The binder covers a largely helical surface of a bacterial DUF2780 domain-containing protein, where leucines, methionines and phenylalanines lie among charged side chains. A 65-residue minibinder meets it mainly through its second and third helices.

Target: MSSFDIKEKTLDLIELLIKKLGINHQQAMGGAGLILQVAKDKLDGSDFSELAKHISGLDDILAAAPKSGGLMGSLGGLASGLGGGGDKIAMMTKLAGGFSKLDLGTDMIMKFFPVIETYFRKKGDDALDSVLNKITNKFG

Starting binder: MSKRERRRRVRRIVRRIVRAAKKRGSPIARIVTLLALYREEMRRAGPSLAEAFELLMLALDGLSA

In silico complex, binder last:
Amino acid sequence: MSSFDIKEKTLDLIELLIKKLGINHQQAMGGAGLILQVAKDKLDGSDFSELAKHISGLDDILAAAPKSGGLMGSLGGLASGLGGGGDKIAMMTKLAGGFSKLDLGTDMIMKFFPVIETYFRKKGDDALDSVLNKITNKFG
Amino acid sequence: MSKRERRRRVRRIVRRIVRAAKKRGSPIARIVTLLALYREEMRRAGPSLAEAFELLMLALDGLSA
């Protein structure tokens, strides 16, 4: 009966990143870790928790994120002086630096997001898929 | 067209994306809708890498507001 689960196309997030982007496991783990730290910082805790339910090995992925300034740098980003909308350039700089440590170009940052979209689209129901098909460029 | 007018256009796009995403009732549906509309705007407009990142970050901020 466990073969029933194998017949569904259920790639985890890291496997999907590797397949779609042609990157290695460390690059997928580290890149996803950096992006998920951004999501954790920007989303309400309850919203992030709901997304987290669908990410196998989330703690390992977050831990795989390269550190450009260590934990002190991350804590500095969470300080009250950095809360909210004014720090997008600093965040891009952190992401670009982290991606560079993974031997990934900064343009790769933008290529992760369509793969993440695909992953979570499969976690939604058929009603979501129908709405998205109507509001994207297939709706004409 | 100035950098200020370009930033104003980005904010209009962000407002539209956030409005559509907030109509969804679950966190999964909201983030997927945001990412899908973001992808459509990137395909349509072709902004620079820095502008693309700014747009996405502003949309995420708006979703949380």
């Amino acid at each position: 009966m466990s073969s029933f689960d194998i017949k569904e196309k259920t790639l985890d997030l890291i496997e999907l990143l590797i397949k779609k982007l042609g990157i290695n496991h460390q690059q997928a783990m580290g890149g996803a870790g950096l992006i998920l730290q951004v999501a954790k910082d920007k989303l309400d805790g309850s919203d992030f928790s709901e997304l987290a339910k669908h990410i196998s090995g989330l703690d390992d992925i977050l831990a795989a994120a390269p550190k450009s300034g260590g934990l002190m740098g991350s804590l500095g980003g969470l300080a009250s002086g950095l809360g909210g909308g004014g720090d997008k350039i600093a965040m891009m700089t952190k992401l670009a630096g982290g991606f560079s440590k993974l031997d990934l170009g900064t343009d790769m940052i933008m290529k992760f997001f369509p793969v993440i979209e695909t992953y979570f689209r499969k976690k939604g129901d058929d009603a979501l898929d129908s709405v998205l098909n109507k509001i994207t460029n297939k709706f004409g | 067209m100035s950098k200020r007018e370009r930033r104003r256009r980005v904010r209009r796009i962000v407002r539209r994306i956030v409005r559509a995403a907030k109509k969804r009732g679950s966190p999964i549906a909201r983030i997927v809708t945001l990412l899908a509309l973001y992808r459509e705007e990137m395909r349509r407009a072709g902004p620079s890498l820095a502008e693309a990142f700014e747009l996405l970050m502003l949309a995420l901020d708006g979703l949380s507001a």

Every structure and outcome here comes from computer prediction, with nothing measured in an assay. Each round swaps binder residues in the parent sequence, the best design up to that point.

## Round 1: Positions 35, 38 and 39

Leu35 to Tyr, Tyr38 to Trp and Arg39 to Asp come together. Leu35 rests on target Phe113 and Glu117, Tyr38 grazes target Met110, and Arg39 forms a salt bridge with Glu117. Predicted binding falls sharply, and the parent stays. No reliable pose emerges; charge repulsion and added bulk are both plausible causes.

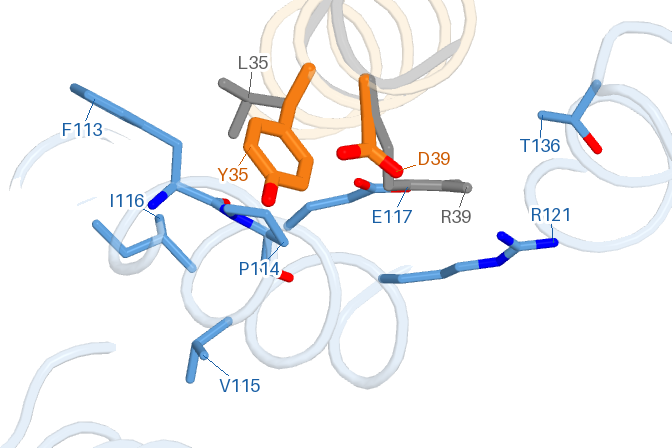
Leu35 to Tyr and Arg39 to Asp, overlaid on the parent pose near target Phe113 and Glu117, with old side chains gray, new ones orange and target residues blue. Here and below, any dashes link polar atoms that lie close in one sampled model; some don't hold up in repeat predictions, and the text doesn't count them.

## Round 2: Position 38

Tyr38 to Met replaces the ring that brushes target Met110. This makes the binder's predicted grip much worse, with no trustworthy pose. So faint a contact does not explain the loss.

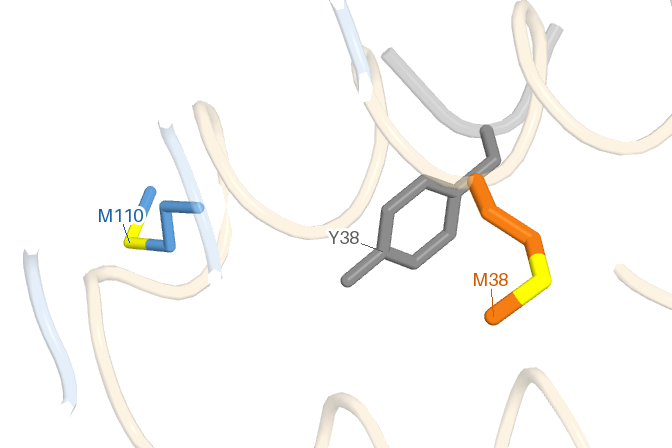
Tyr38 to Met beside target Met110.

## Round 3: Position 58

Leu58 to Asp changes a residue lying against target Lys88. Checked in silico, it looks like a major downgrade, with placement uncertain. Despite the opposite charge, aspartate may be a poor substitute for leucine's greasy surface and helix-forming tendency.

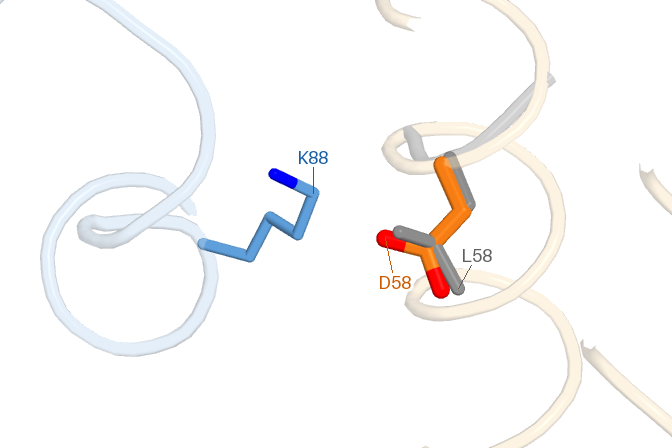
Leu58 to Asp, overlaid on the parent pose by target Lys88.

## Round 4: Positions 28, 32 and 61

The swaps are Ile28 to Asn, Val32 to Glu and Asp61 to Gln. Ile28 meets target Leu51, His54 and Phe120; Val32 meets target Phe120, Arg121 and Leu128; Asp61 pairs with target Lys42. Modelled binding drops steeply, leaving no dependable pose. Polar groups in a greasy patch and a missing salt bridge could each contribute.

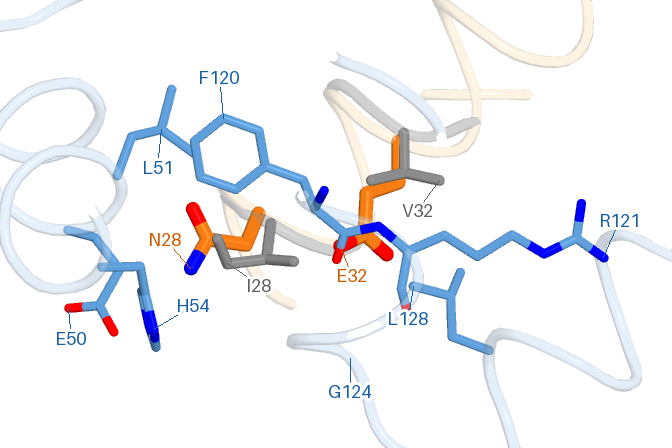
Ile28 to Asn and Val32 to Glu, overlaid on the parent pose near target Leu51, Phe120 and Leu128.

## Round 5: Position 53

Phe53 to Arg replaces a ring nestled among target Met91, Met92, Leu95 and Met110. The variant is predicted to bind far worse and has no settled position. This nonpolar pocket probably cannot accommodate a charge.

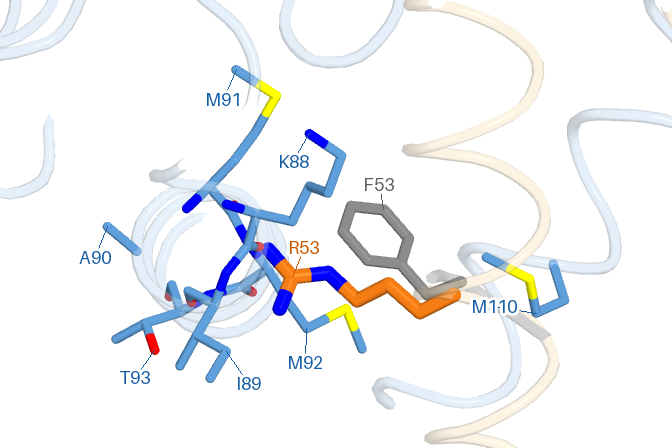
Phe53 to Arg, overlaid on the parent pose near target Met91, Met92 and Met110.

## Round 6: Positions 39, 43 and 50

Arg39 to Glu and Arg43 to Glu accompany Ala50 to Ser. Arg39 pairs with target Glu117, Arg43 skims target Asn137, and Ala50 has no lasting partner. In silico, this is a big step down, without a credible pose. Repulsion from Glu117 is one suspect, though no swap is isolated.

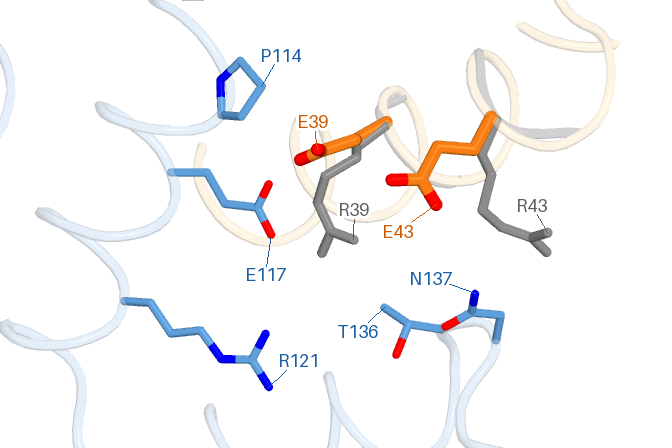
Arg39 to Glu and Arg43 to Glu, overlaid on the parent pose near target Glu117 and Asn137.

## Round 7: Positions 39, 53 and 61

Arg39 to Lys and Asp61 to Glu alter the salt bridges to target Glu117 and Lys42, while Phe53 to Asp alters the ring in the target's methionine pocket. Computed binding is far down, and the pose is unresolved. The first two swaps preserve charge, so a buried aspartate is the likeliest explanation.

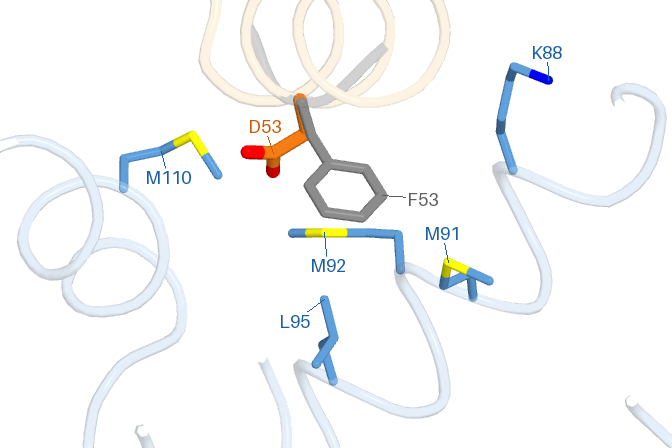
Phe53 to Asp, overlaid on the parent pose near target Met91, Leu95 and Met110.

## Round 8: Positions 40, 49 and 57

Here Glu40 to Gln joins Leu49 to Pro and Met57 to Ile. Glu40 grazes target Thr136 and Asn137; Leu49 touches target Met92, Thr106 and Met110; Met57 touches target Val38, Lys42 and Lys88. The variant is expected to bind about the same, so the parent stays.

Gln40 now leans on Thr136, and binder Arg39 reaches target Pro114. Pro49 only brushes Thr106, and Ile57 keeps just Lys88. Gains and losses may cancel.

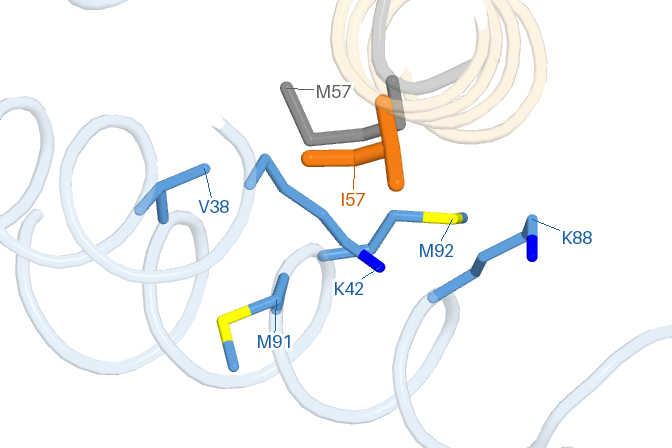
Met57 to Ile near target Val38, Lys42 and Lys88.

## Round 9: Positions 56, 57 and 58

Leu56 to Glu, Met57 to Gln and Leu58 to Val change a stretch covering target Phe113, Val38, Lys42 and Lys88. Computationally, this is a severe downgrade with no convincing pose. The third helix probably loses too much nonpolar surface.

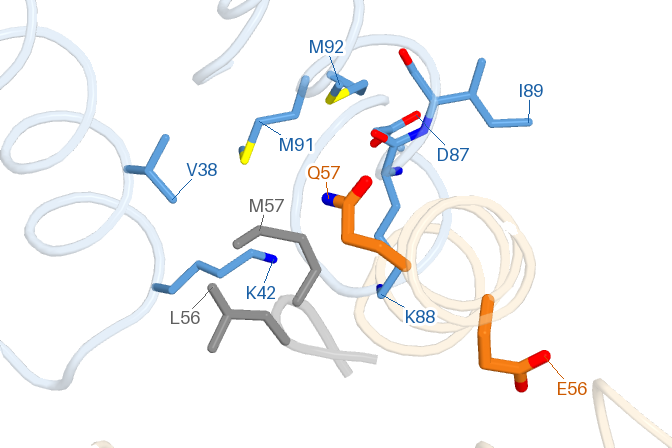
Met57 to Gln and Leu56 to Glu, overlaid on the parent pose near target Val38, Lys42 and Lys88.

## Round 10: Position 32

Val32 to Ile adds one carbon against target Phe120, Arg121 and Leu128. Predicted binding is much lower, and placement is unreliable. The chemistry hardly changes, so space here may be tight.

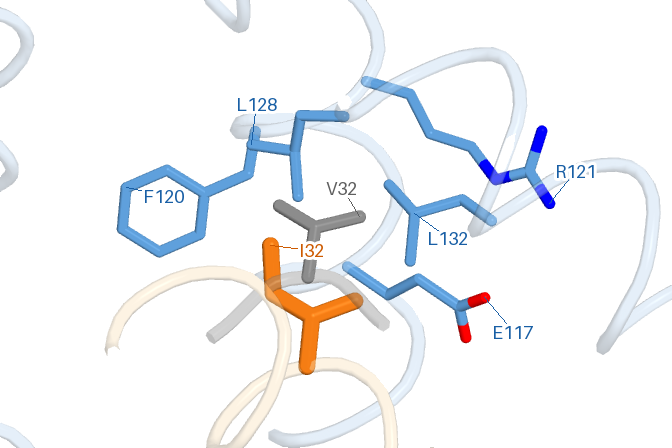
Val32 to Ile near target Phe120, Arg121 and Leu128.

## Round 11: Positions 58 and 59

Leu58 to Lys changes the contact with target Lys88, and Ala59 to Leu enlarges a residue with no regular partner. The pair makes modelled binding far worse, with no firm pose. Both charges have now fared badly at 58, suggesting that leucine itself matters, though Leu59 may contribute.

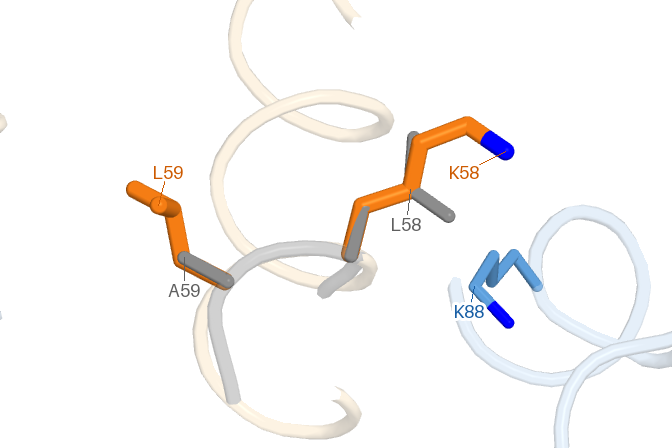
Leu58 to Lys and Ala59 to Leu, overlaid on the parent pose by target Lys88.

## Round 12: Positions 29 and 32

Ala29 to Phe and Val32 to Lys both sit by target Leu128, which Ala29 grazes and Val32 contacts along with target Phe120 and Arg121. The simulated result is a large downgrade, its pose uncertain. Crowding would fit, as every replacement tried at 32 is bigger than valine.

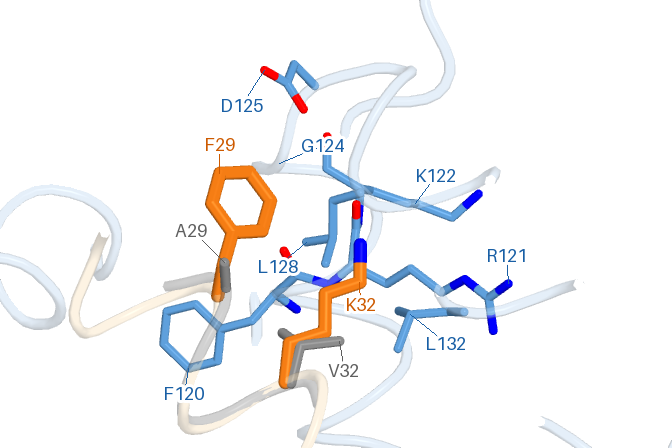
Val32 to Lys and Ala29 to Phe, overlaid on the parent pose near target Phe120 and Leu128.

## Round 13: Position 24

Arg24 to Lys changes a loop residue resting on target Val131. Expected binding plunges, and no clear pose remains. Charge is conserved, and this modest contact leaves the result unexplained.

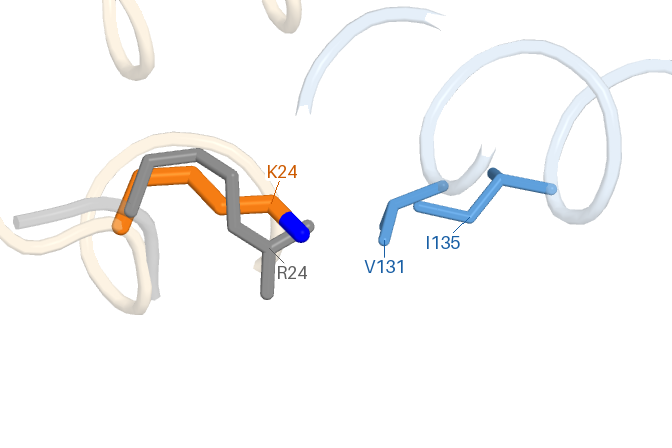
Arg24 to Lys near target Val131 and Ile135.

## Round 14: Positions 29, 38 and 61

Ala29 to Tyr, Tyr38 to Phe and Asp61 to Glu affect light touches on target Leu128 and Met110 and the salt bridge to target Lys42. They leave the binder predicted to bind much worse, without a reliable pose. A ring at 29 may again be too bulky, but it is never tested alone.

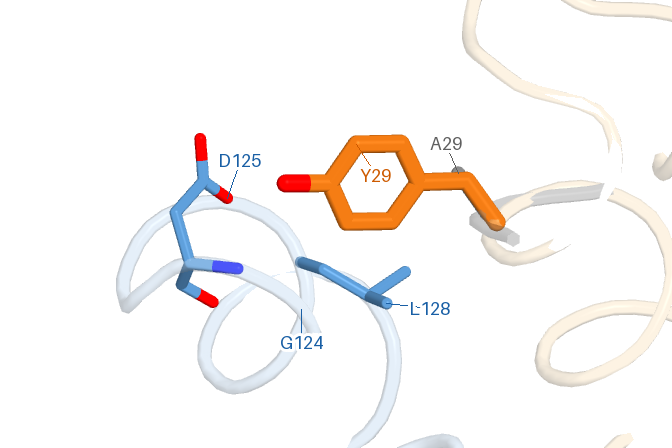
Ala29 to Tyr, overlaid on the parent pose near target Gly124 and Leu128.

## Round 15: Positions 31, 40 and 49

Ile31 to Phe is combined with Glu40 to Gln and Leu49 to Pro. Ile31 touches target Leu51, Glu40 skims target Thr136 and Asn137, and Leu49 meets target Met92, Thr106 and Met110. Checked in silico, this looks like an upgrade, and all three swaps enter the parent sequence.

Phe31 spans target Leu43, Leu51, Ile116 and Phe120. Gln40 hydrogen-bonds to the backbone of target Ile135, Pro49 has no steady contact, and binder Arg39 gains target Pro114. The ring plausibly fills spare hydrophobic space. Round 8 shares the other two swaps, but also changes Met57, so the credit remains uncertain.

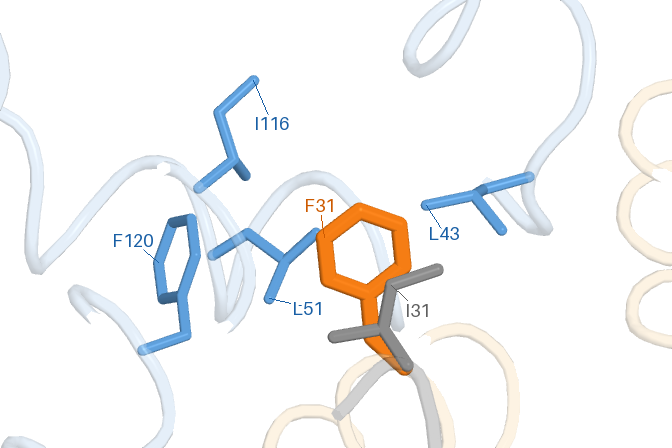
Ile31 to Phe among target Leu43, Leu51, Ile116 and Phe120.

## Round 16: Position 56

Leu56 to Phe enlarges a side chain lying on target Phe113. Predicted binding goes up, and the swap is kept.

Phe56 retains Phe113 and adds target Ile35 and Val38, probably filling a nonpolar gap between target helices. Elsewhere, binder Ile28, Tyr38 and Pro49 gain target Lys123, Phe113 and Thr106 respectively. Binder Phe31 loses target Ile116, and Phe53 loses target Met92 and Met110.

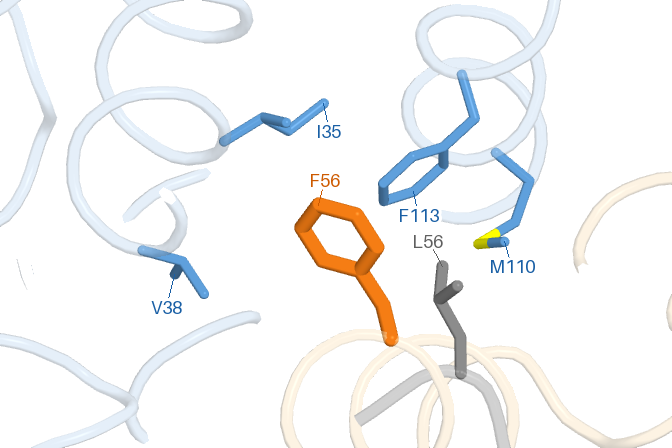
Leu56 to Phe near target Ile35, Val38 and Phe113.

## Round 17: Positions 27 and 38

Pro27 to Ala comes with Tyr38 to Met. Pro27 sits against target Asp47 and Glu50, and Tyr38 now against target Phe113. The pair makes the binder bind better in the model, and both are adopted.

Each keeps its partners, while binder Val32 gains target Leu132, and binder Met42 and Pro49 gain target Met110. Flexible methionine may suit the repacked interface, or alanine may ease the second helix into place. Tyr38 to Met alone fared badly in round 2, so its effect seems to depend on context.

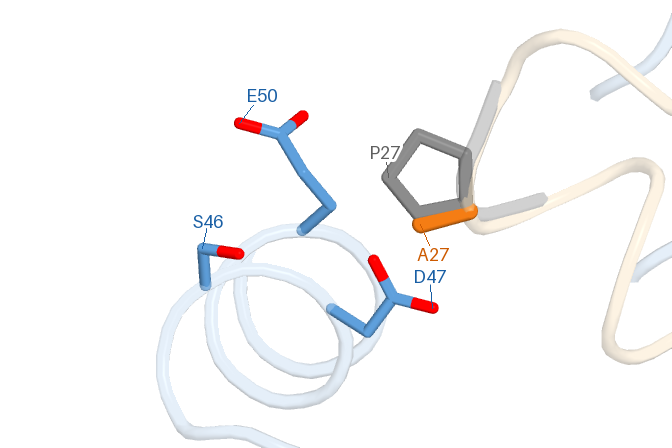
Pro27 to Ala near target Ser46, Asp47 and Glu50.

## What this target wants

The best design carries Ala27, Phe31, Met38, Gln40, Pro49 and Phe56. It is predicted to bind far better than the start, with a confidently modelled interface.

Final binder: MSKRERRRRVRRIVRRIVRAAKKRGSAIARFVTLLALMRQEMRRAGPSPAEAFELFMLALDGLSA

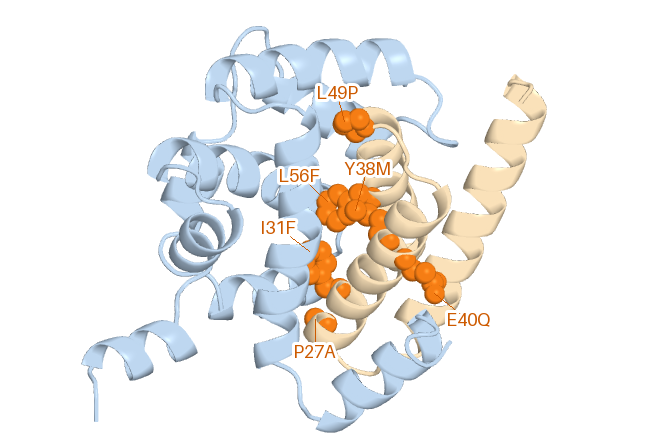
The whole final complex, with the target pale blue, the binder pale orange and changed side chains as orange spheres.

The predictions favor a hydrophobic core with aromatic rings at three binder positions: 31 against target Leu51 and Phe120, 53 against target Met91, Leu95 and Phe113, and 56 against target Ile35, Val38 and Phe113. Of the added rings, only Phe56 is tested alone. Binder Ile28, Leu35, Met57 and Leu60 supply surrounding nonpolar surface, while positions 29 and 32 seem best kept small.

Around that core, the predictions favor retaining binder Arg30, Arg39 and Asp61, opposite target Asp47, Glu117 and Lys42. They argue against charges at 53, 56 or 58, acids at 39, and replacing Arg24. These warnings often rest on combined swaps, and all come from the starting sequence, where even mild changes upset the predicted pose.